The target is a DUF2513 domain-containing protein from Lactobacillaceae.

Target sequence: MELDYDFVRKTLIECAESEHLQGPTNKEIRNFADENHVSLNELAFTIDKMEEAGFITGKVTYSGEGPYVILIGNLTWDGNQYLNSIRNPFIWKETKQKLIDKGVTASFSVITALATAIAKQKLGL

Starting binder sequence: QSFAETLADLLENGNREGFIRFVRQEGKEEGLDEEEDAPDNYSEKNLAASFDWLRQVYDEVKAAQ

All structures and binding outcomes here come from prediction, and none has been measured.

What happens when Trp53Asn is made in helix 4 of the starting binder?

Result: The mutant is predicted to bind more weakly. Trp53 rests against the target's Asn84, Ser85 and Ala119, whereas with asparagine the binder cannot be placed on the target with confidence. A small polar side chain probably cannot cover the surface that a large ring does. The starting design remains the current lead.

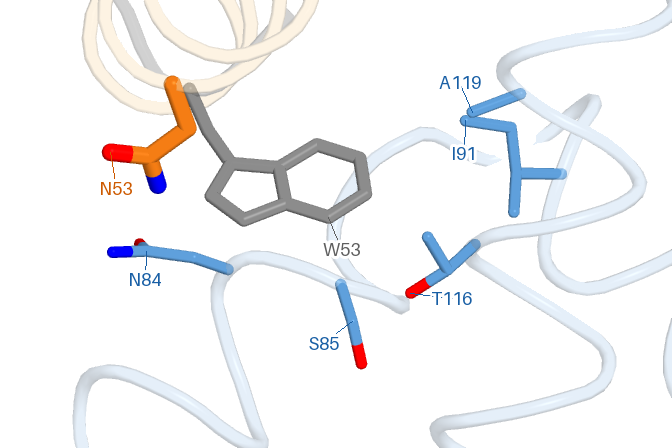
Trp53Asn laid onto the starting pose, with the old side chain gray, the new one orange, and target residues including Asn84, Ser85 and Ala119 blue. These views use one predicted model apiece and draw its polar contacts as dashes; the discussion ignores those that don't recur across predictions.

How does Tyr42Phe, in the binder's helix 3, compare with the current lead?

Result: Predicted affinity is much higher. Both rings lie against target Pro89, and the only other contact change is that binder Asn46 stops packing against target Arg87. The substitution removes just a hydroxyl, so a purely nonpolar ring may suit the proline better, although the contacts do not explain so large a gain. Tyr42Phe is carried forward.

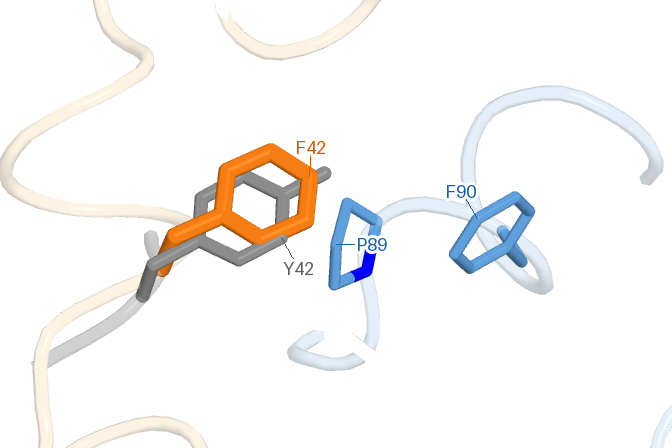
Tyr42Phe beside target Pro89 and Phe90.

What does Glu26Gln do in helix 2 of the binder?

Result: This mutant is predicted to bind far more weakly, and Glu26 stays. Glutamine meets target Phe90 just as glutamate does, so the contacts offer no explanation. The two side chains are nearly the same shape, which suggests that the negative charge matters.

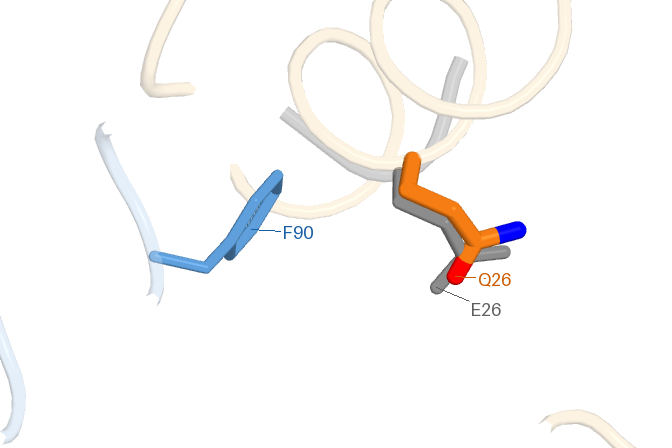
Glu26Gln next to target Phe90.

Does Tyr58Met, in the binder's helix 4, make a difference?

Result: Predicted affinity is about the same. Tyrosine sits against target Leu123 and Leu125, which methionine only grazes. Binder Leu7 also loses target Leu123, and binder Asn41 loses target Pro89. New contacts from binder Phe3 to target Phe90 and from binder Ala4 to target Lys122 may compensate. The current lead keeps Tyr58.

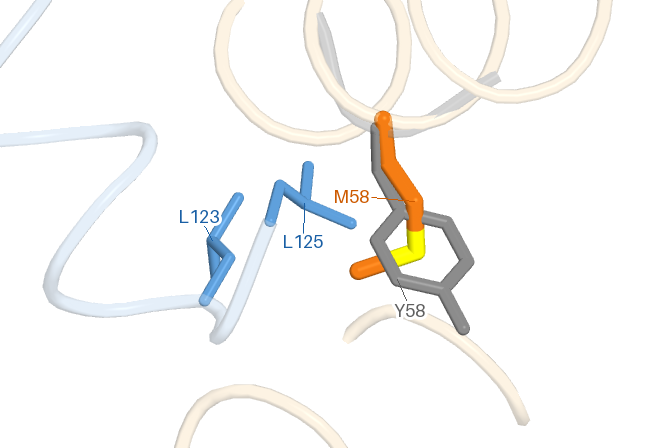
Tyr58Met with target Leu123 and Leu125.

What follows from Gln65Ile at the binder's C-terminus?

Result: Predicted affinity is much lower. Gln65 has no lasting contact with the target, yet the isoleucine mutant yields no reliable model of the complex. No specific lost interaction accounts for this, and the substitution is dropped.

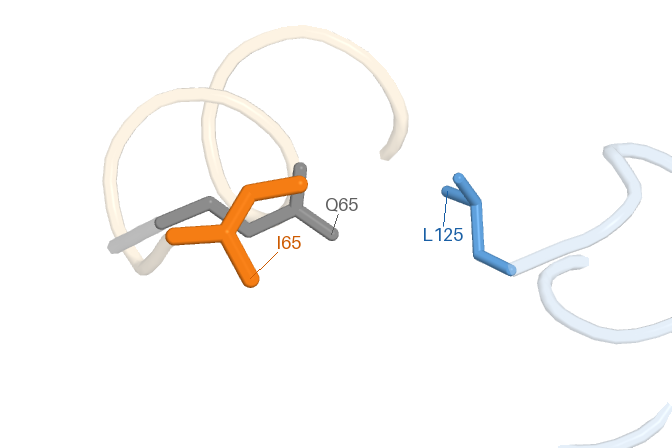
Gln65Ile shown with target Leu125.

How does the binder fare with Ser43Asn, in the loop between helices 3 and 4?

Result: It is predicted to bind more weakly, so Ser43 is retained. Either side chain forms a hydrogen bond to target Glu17, leaving the difference unexplained by contacts alone. The shorter serine may make that bond with a geometry that better suits the loop.

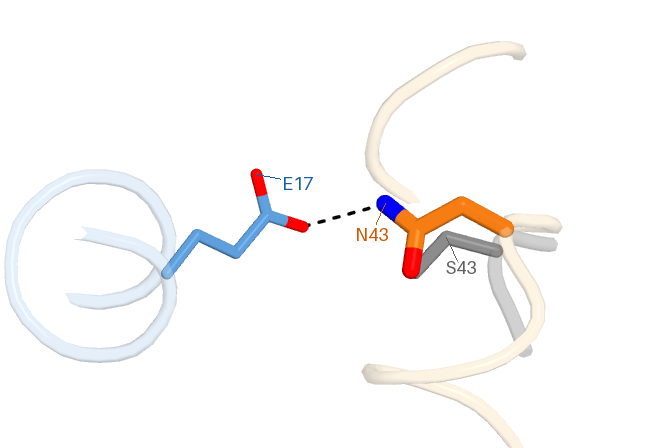
Ser43Asn beside target Glu17.

What is the effect of Ala49Glu in the binder's helix 4?

Result: The mutant is predicted to bind much more weakly. Glutamate lies against target Arg87, as alanine does, but forms no salt bridge despite the opposite charge. Meanwhile binder Asn41, Ser50 and Val57 lose their packing against target Pro89, Arg87 and Lys120, respectively. The longer side chain plausibly disturbs a close fit, and the current lead keeps alanine.

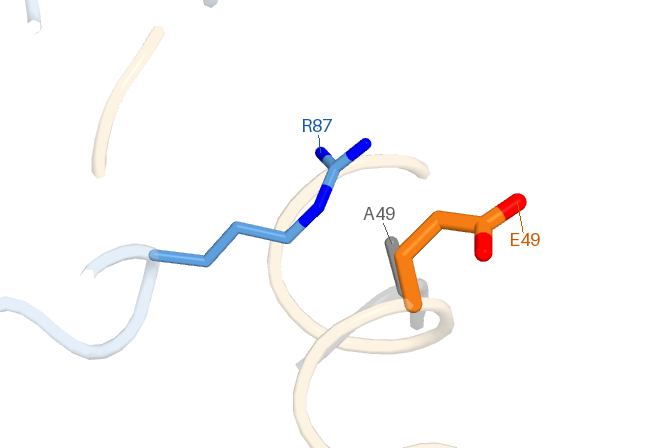
Ala49Glu next to target Arg87.

What does Trp53Asn do now that the binder carries Phe42?

Result: Predicted affinity is far lower than for the current lead. The tryptophan in helix 4 again covers target Asn84, Ser85 and Ala119, and with asparagine the binder's placement again becomes uncertain. Phe42 apparently cannot make up for the loss of this ring, so Trp53 stays.

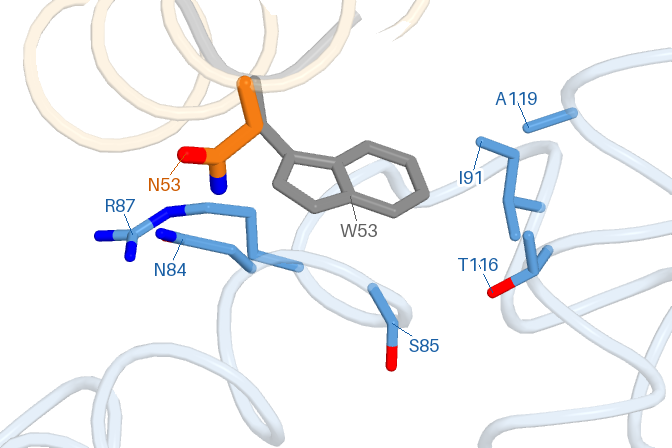
Trp53Asn laid onto the current lead's pose, with target residues including Asn84, Ser85, Arg87 and Ala119.

How does Phe19Ala, in helix 2, affect the binder?

Result: This mutant is predicted to bind much more weakly and is set aside. Phe19 only brushes target Asn88, and alanine makes no consistent contact. So small a change at the interface hardly explains the outcome. The ring may instead help hold the binder's own helices in position.

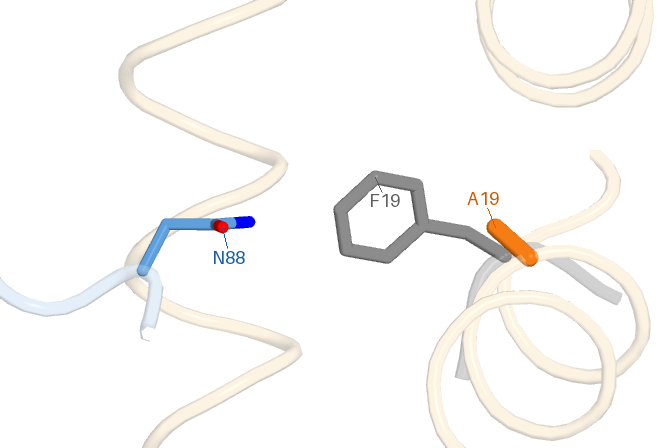
Phe19Ala shown with target Asn88.

What about Gly27Ala, further along the same binder helix?

Result: Predicted affinity is sharply lower. The added methyl group turns a glancing contact with target Phe90 into a fuller one, but binder Tyr58 loses target Leu125, and binder Asp37 comes near the like-charged target Asp6. Making room for the methyl may shift the whole binder, at a cost greater than the local gain. Gly27 is kept.

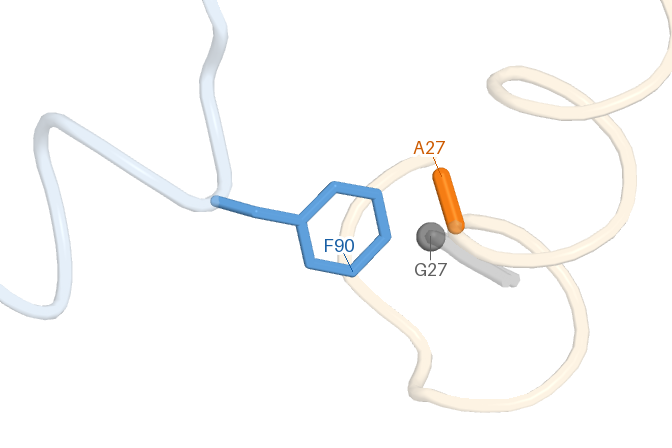
Gly27Ala beside target Phe90.

What comes of Phe42Gln in the binder's helix 3?

Result: The mutant is predicted to bind more weakly. Phenylalanine presses against target Pro89, while glutamine only skims target Arg9, Ile13 and Pro89. Binder Asp37 gains a salt bridge to target Arg9 but approaches target Asp6, and binder Asn46 reaches target Ile13. Binder Asp40 moves away from target Glu14, and binder Val57 loses target Lys120. Since both glutamine and tyrosine trail phenylalanine, the site appears to prefer a side chain without polar groups. Phe42 remains.

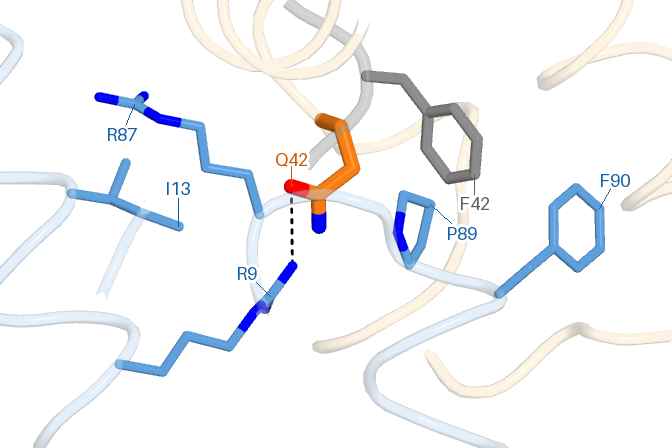
Phe42Gln among target residues including Arg9, Ile13 and Pro89.

How does Asp40Leu, also in the binder's helix 3, compare?

Result: This mutant is predicted to bind more tightly. Aspartate touches target Ile13 but holds its negative charge near target Glu14. Leucine keeps the Ile13 contact and adds target Lys10 and Phe32. Binder Lys45 also gains a salt bridge to target Glu19, while binder Asn46 meets target Ile13 and makes a backbone hydrogen bond to target Glu17. Trading charge repulsion for nonpolar contact is the likely benefit, and the mutant becomes the current lead.

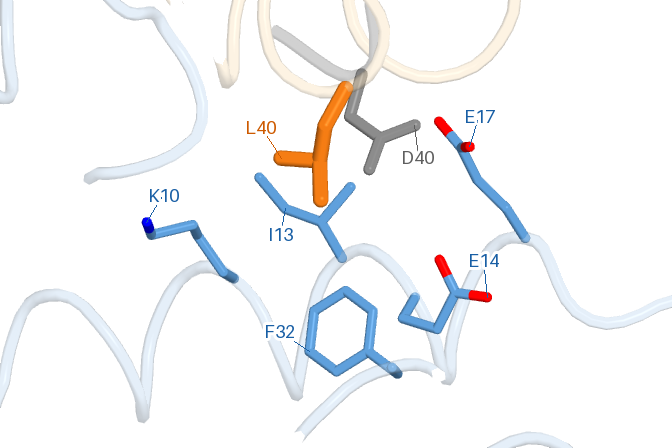
Asp40Leu with target Lys10, Ile13, Glu14, Glu17 and Phe32.

What happens with Val23Met in the binder's helix 2?

Result: Predicted affinity is higher, and Met23 is carried forward. Both side chains contact target Phe90, but in the mutant binder Phe42 reaches that ring too. Methionine is longer and more flexible than valine, and may let the binder close more snugly around it.

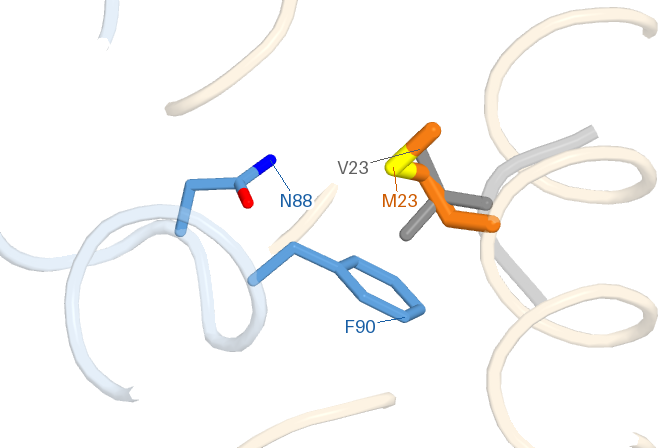
Val23Met near target Asn88 and Phe90.

Does Leu40Ile change anything in helix 3 of the binder?

Result: Predicted affinity is essentially unchanged. Isoleucine meets the same target residues as leucine, namely Lys10, Ile13 and Phe32. This patch seems to accept a nonpolar side chain of this size wherever it branches. The current lead keeps Leu40.

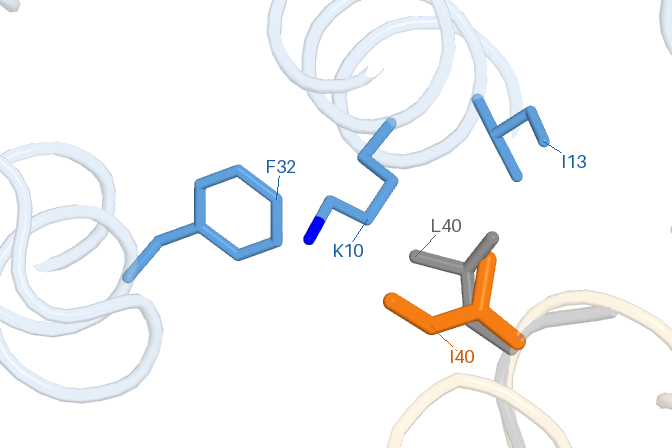
Leu40Ile with target Lys10, Ile13 and Phe32.

What is the effect of Ala8Pro in the binder's helix 1?

Result: The mutant is predicted to bind more tightly. Alanine has no stable target contact, and proline only grazes target Leu123. Nearer the N-terminus, however, binder Phe3 now lies against target Phe90 and Lys122, and the backbones of binder Ala4 and target Lys122 form a hydrogen bond. Binder Ser50 stops packing against target Asn88. Proline often bends or breaks a helix, and here it may redirect the start of the chain toward the target. Pro8 joins the current lead.

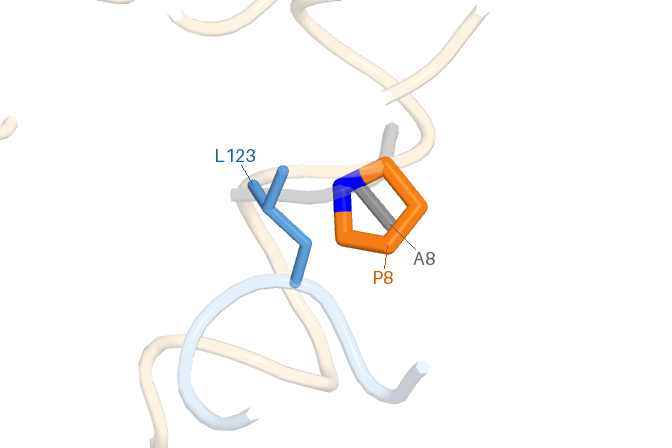
Ala8Pro beside target Leu123.

How does the binder respond to Leu11Tyr, a turn further along helix 1?

Result: Predicted affinity is lower. Leucine nestles against target Leu123, whereas tyrosine makes only marginal contact, and binder Val57 picks up a contact with that residue. The larger, flat ring with its polar tip probably fits this aliphatic spot less well. Leu11 stays.

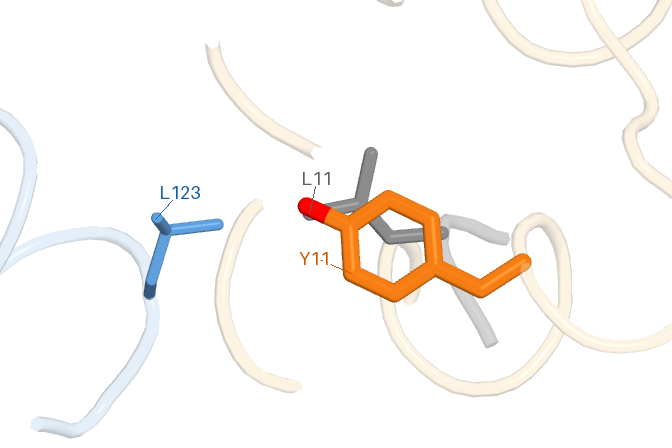
Leu11Tyr next to target Leu123.

What does Ala4Met do near the start of the binder's helix 1?

Result: The mutant is predicted to bind about as tightly as the current lead. The backbone hydrogen bond to target Lys122 persists, and methionine adds contact with target Lys122 and Gly124. That extra contact seems to be worth little, perhaps because this position contributes mainly through its backbone. The substitution is not adopted.

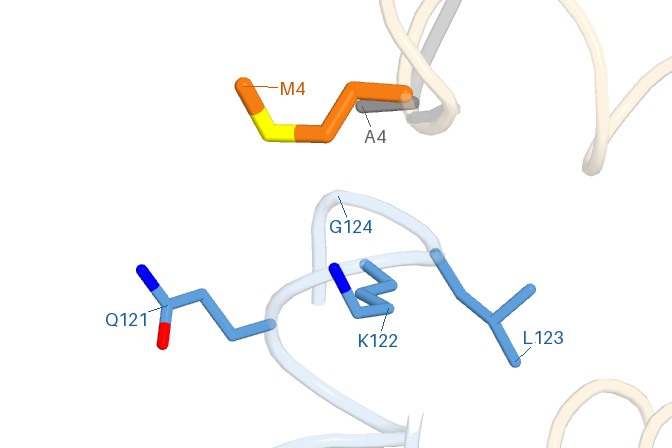
Ala4Met with target Gln121, Lys122, Leu123 and Gly124.

How does Trp53Phe fare in the binder's helix 4?

Result: There is little change in predicted affinity. Phenylalanine still covers target Asn84 and Ser85 but not Ala119, and binder Val57 and Val61 both lose target Lys120. Set beside the asparagine mutants, this suggests that a bulky ring matters here and that the smaller phenyl ring is enough. The current lead retains Trp53.

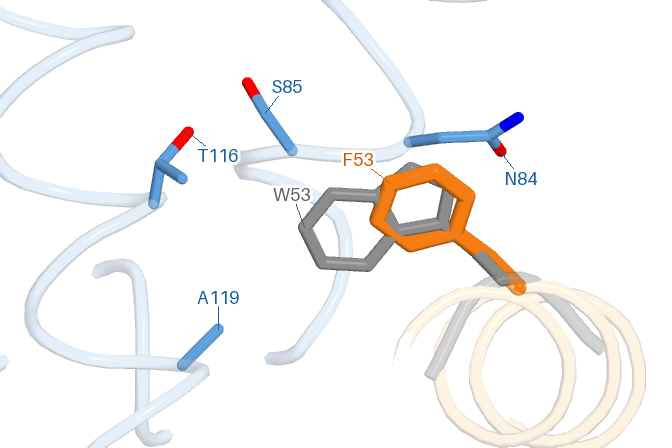
Trp53Phe with target Asn84, Ser85, Thr116 and Ala119.

What follows from Ala49Gly in the same binder helix?

Result: Predicted affinity stays about level, and Ala49 is kept. Without the methyl group, contact with target Arg87 becomes faint, while binder Ser50 regains its packing against target Asn88. Given the outcome with glutamate, staying small and uncharged appears to matter more here than touching the arginine.

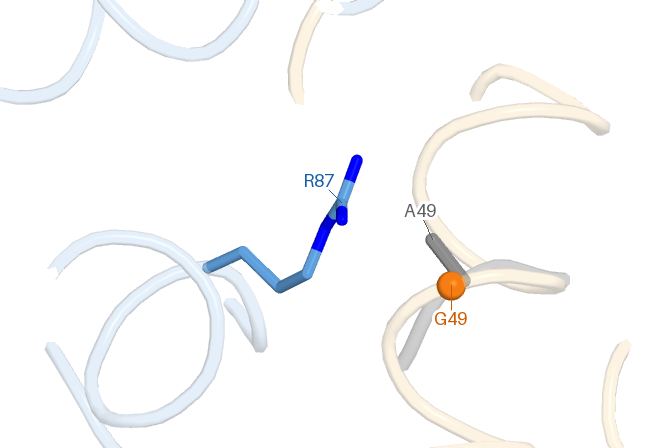
Ala49Gly beside target Arg87.

Which design ranks highest overall?

The top-ranked binder carries Ala8Pro/Val23Met/Asp40Leu/Tyr42Phe. It is predicted to bind much more tightly than the starting design, and its interface is modelled with confidence.

Final binder sequence: QSFAETLPDLLENGNREGFIRFMRQEGKEEGLDEEEDAPLNFSEKNLAASFDWLRQVYDEVKAAQ

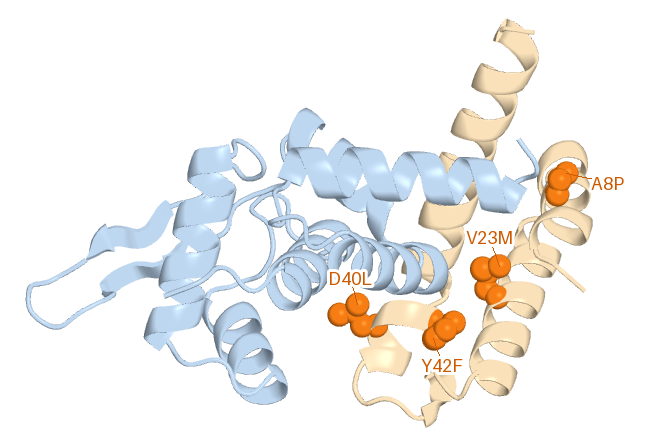
The whole final complex, with the target pale blue, the binder pale orange, and side chains that differ from the start as orange spheres.

What does this target want from a binder?

The predictions favor nonpolar side chains on its hydrophobic patches. Target Pro89 and Phe90 are best served by binder Phe42 and Met23, and the patch at target Lys10, Ile13 and Phe32 by leucine or isoleucine at binder position 40. Target Asn84 and Ser85 take an aromatic ring from binder position 53, either tryptophan or phenylalanine. Near target Lys122 and Leu123, binder Leu11 is preferred, as is Pro8, which seems to act by positioning its neighbors.

Polar contacts complete the modelled interface. Binder Asn41, Ser43 and Asn46 form hydrogen bonds to target Arg9, Glu17 and Arg87, respectively, and binder Glu30, Asp37 and Lys45 form salt bridges with target Lys93, Lys10 and Glu19. Of these binder positions only 43 is varied, and there serine ranks above asparagine.

The predictions also favor keeping glycine at binder position 27 and alanine or glycine at 49, along with binder Phe19, Glu26 and Gln65, whose value the contacts do not explain. They disfavor an acidic side chain near target Glu14, polar groups at binder position 42, a small polar residue at 53, tyrosine at 11, and added bulk where the two proteins already lie close together.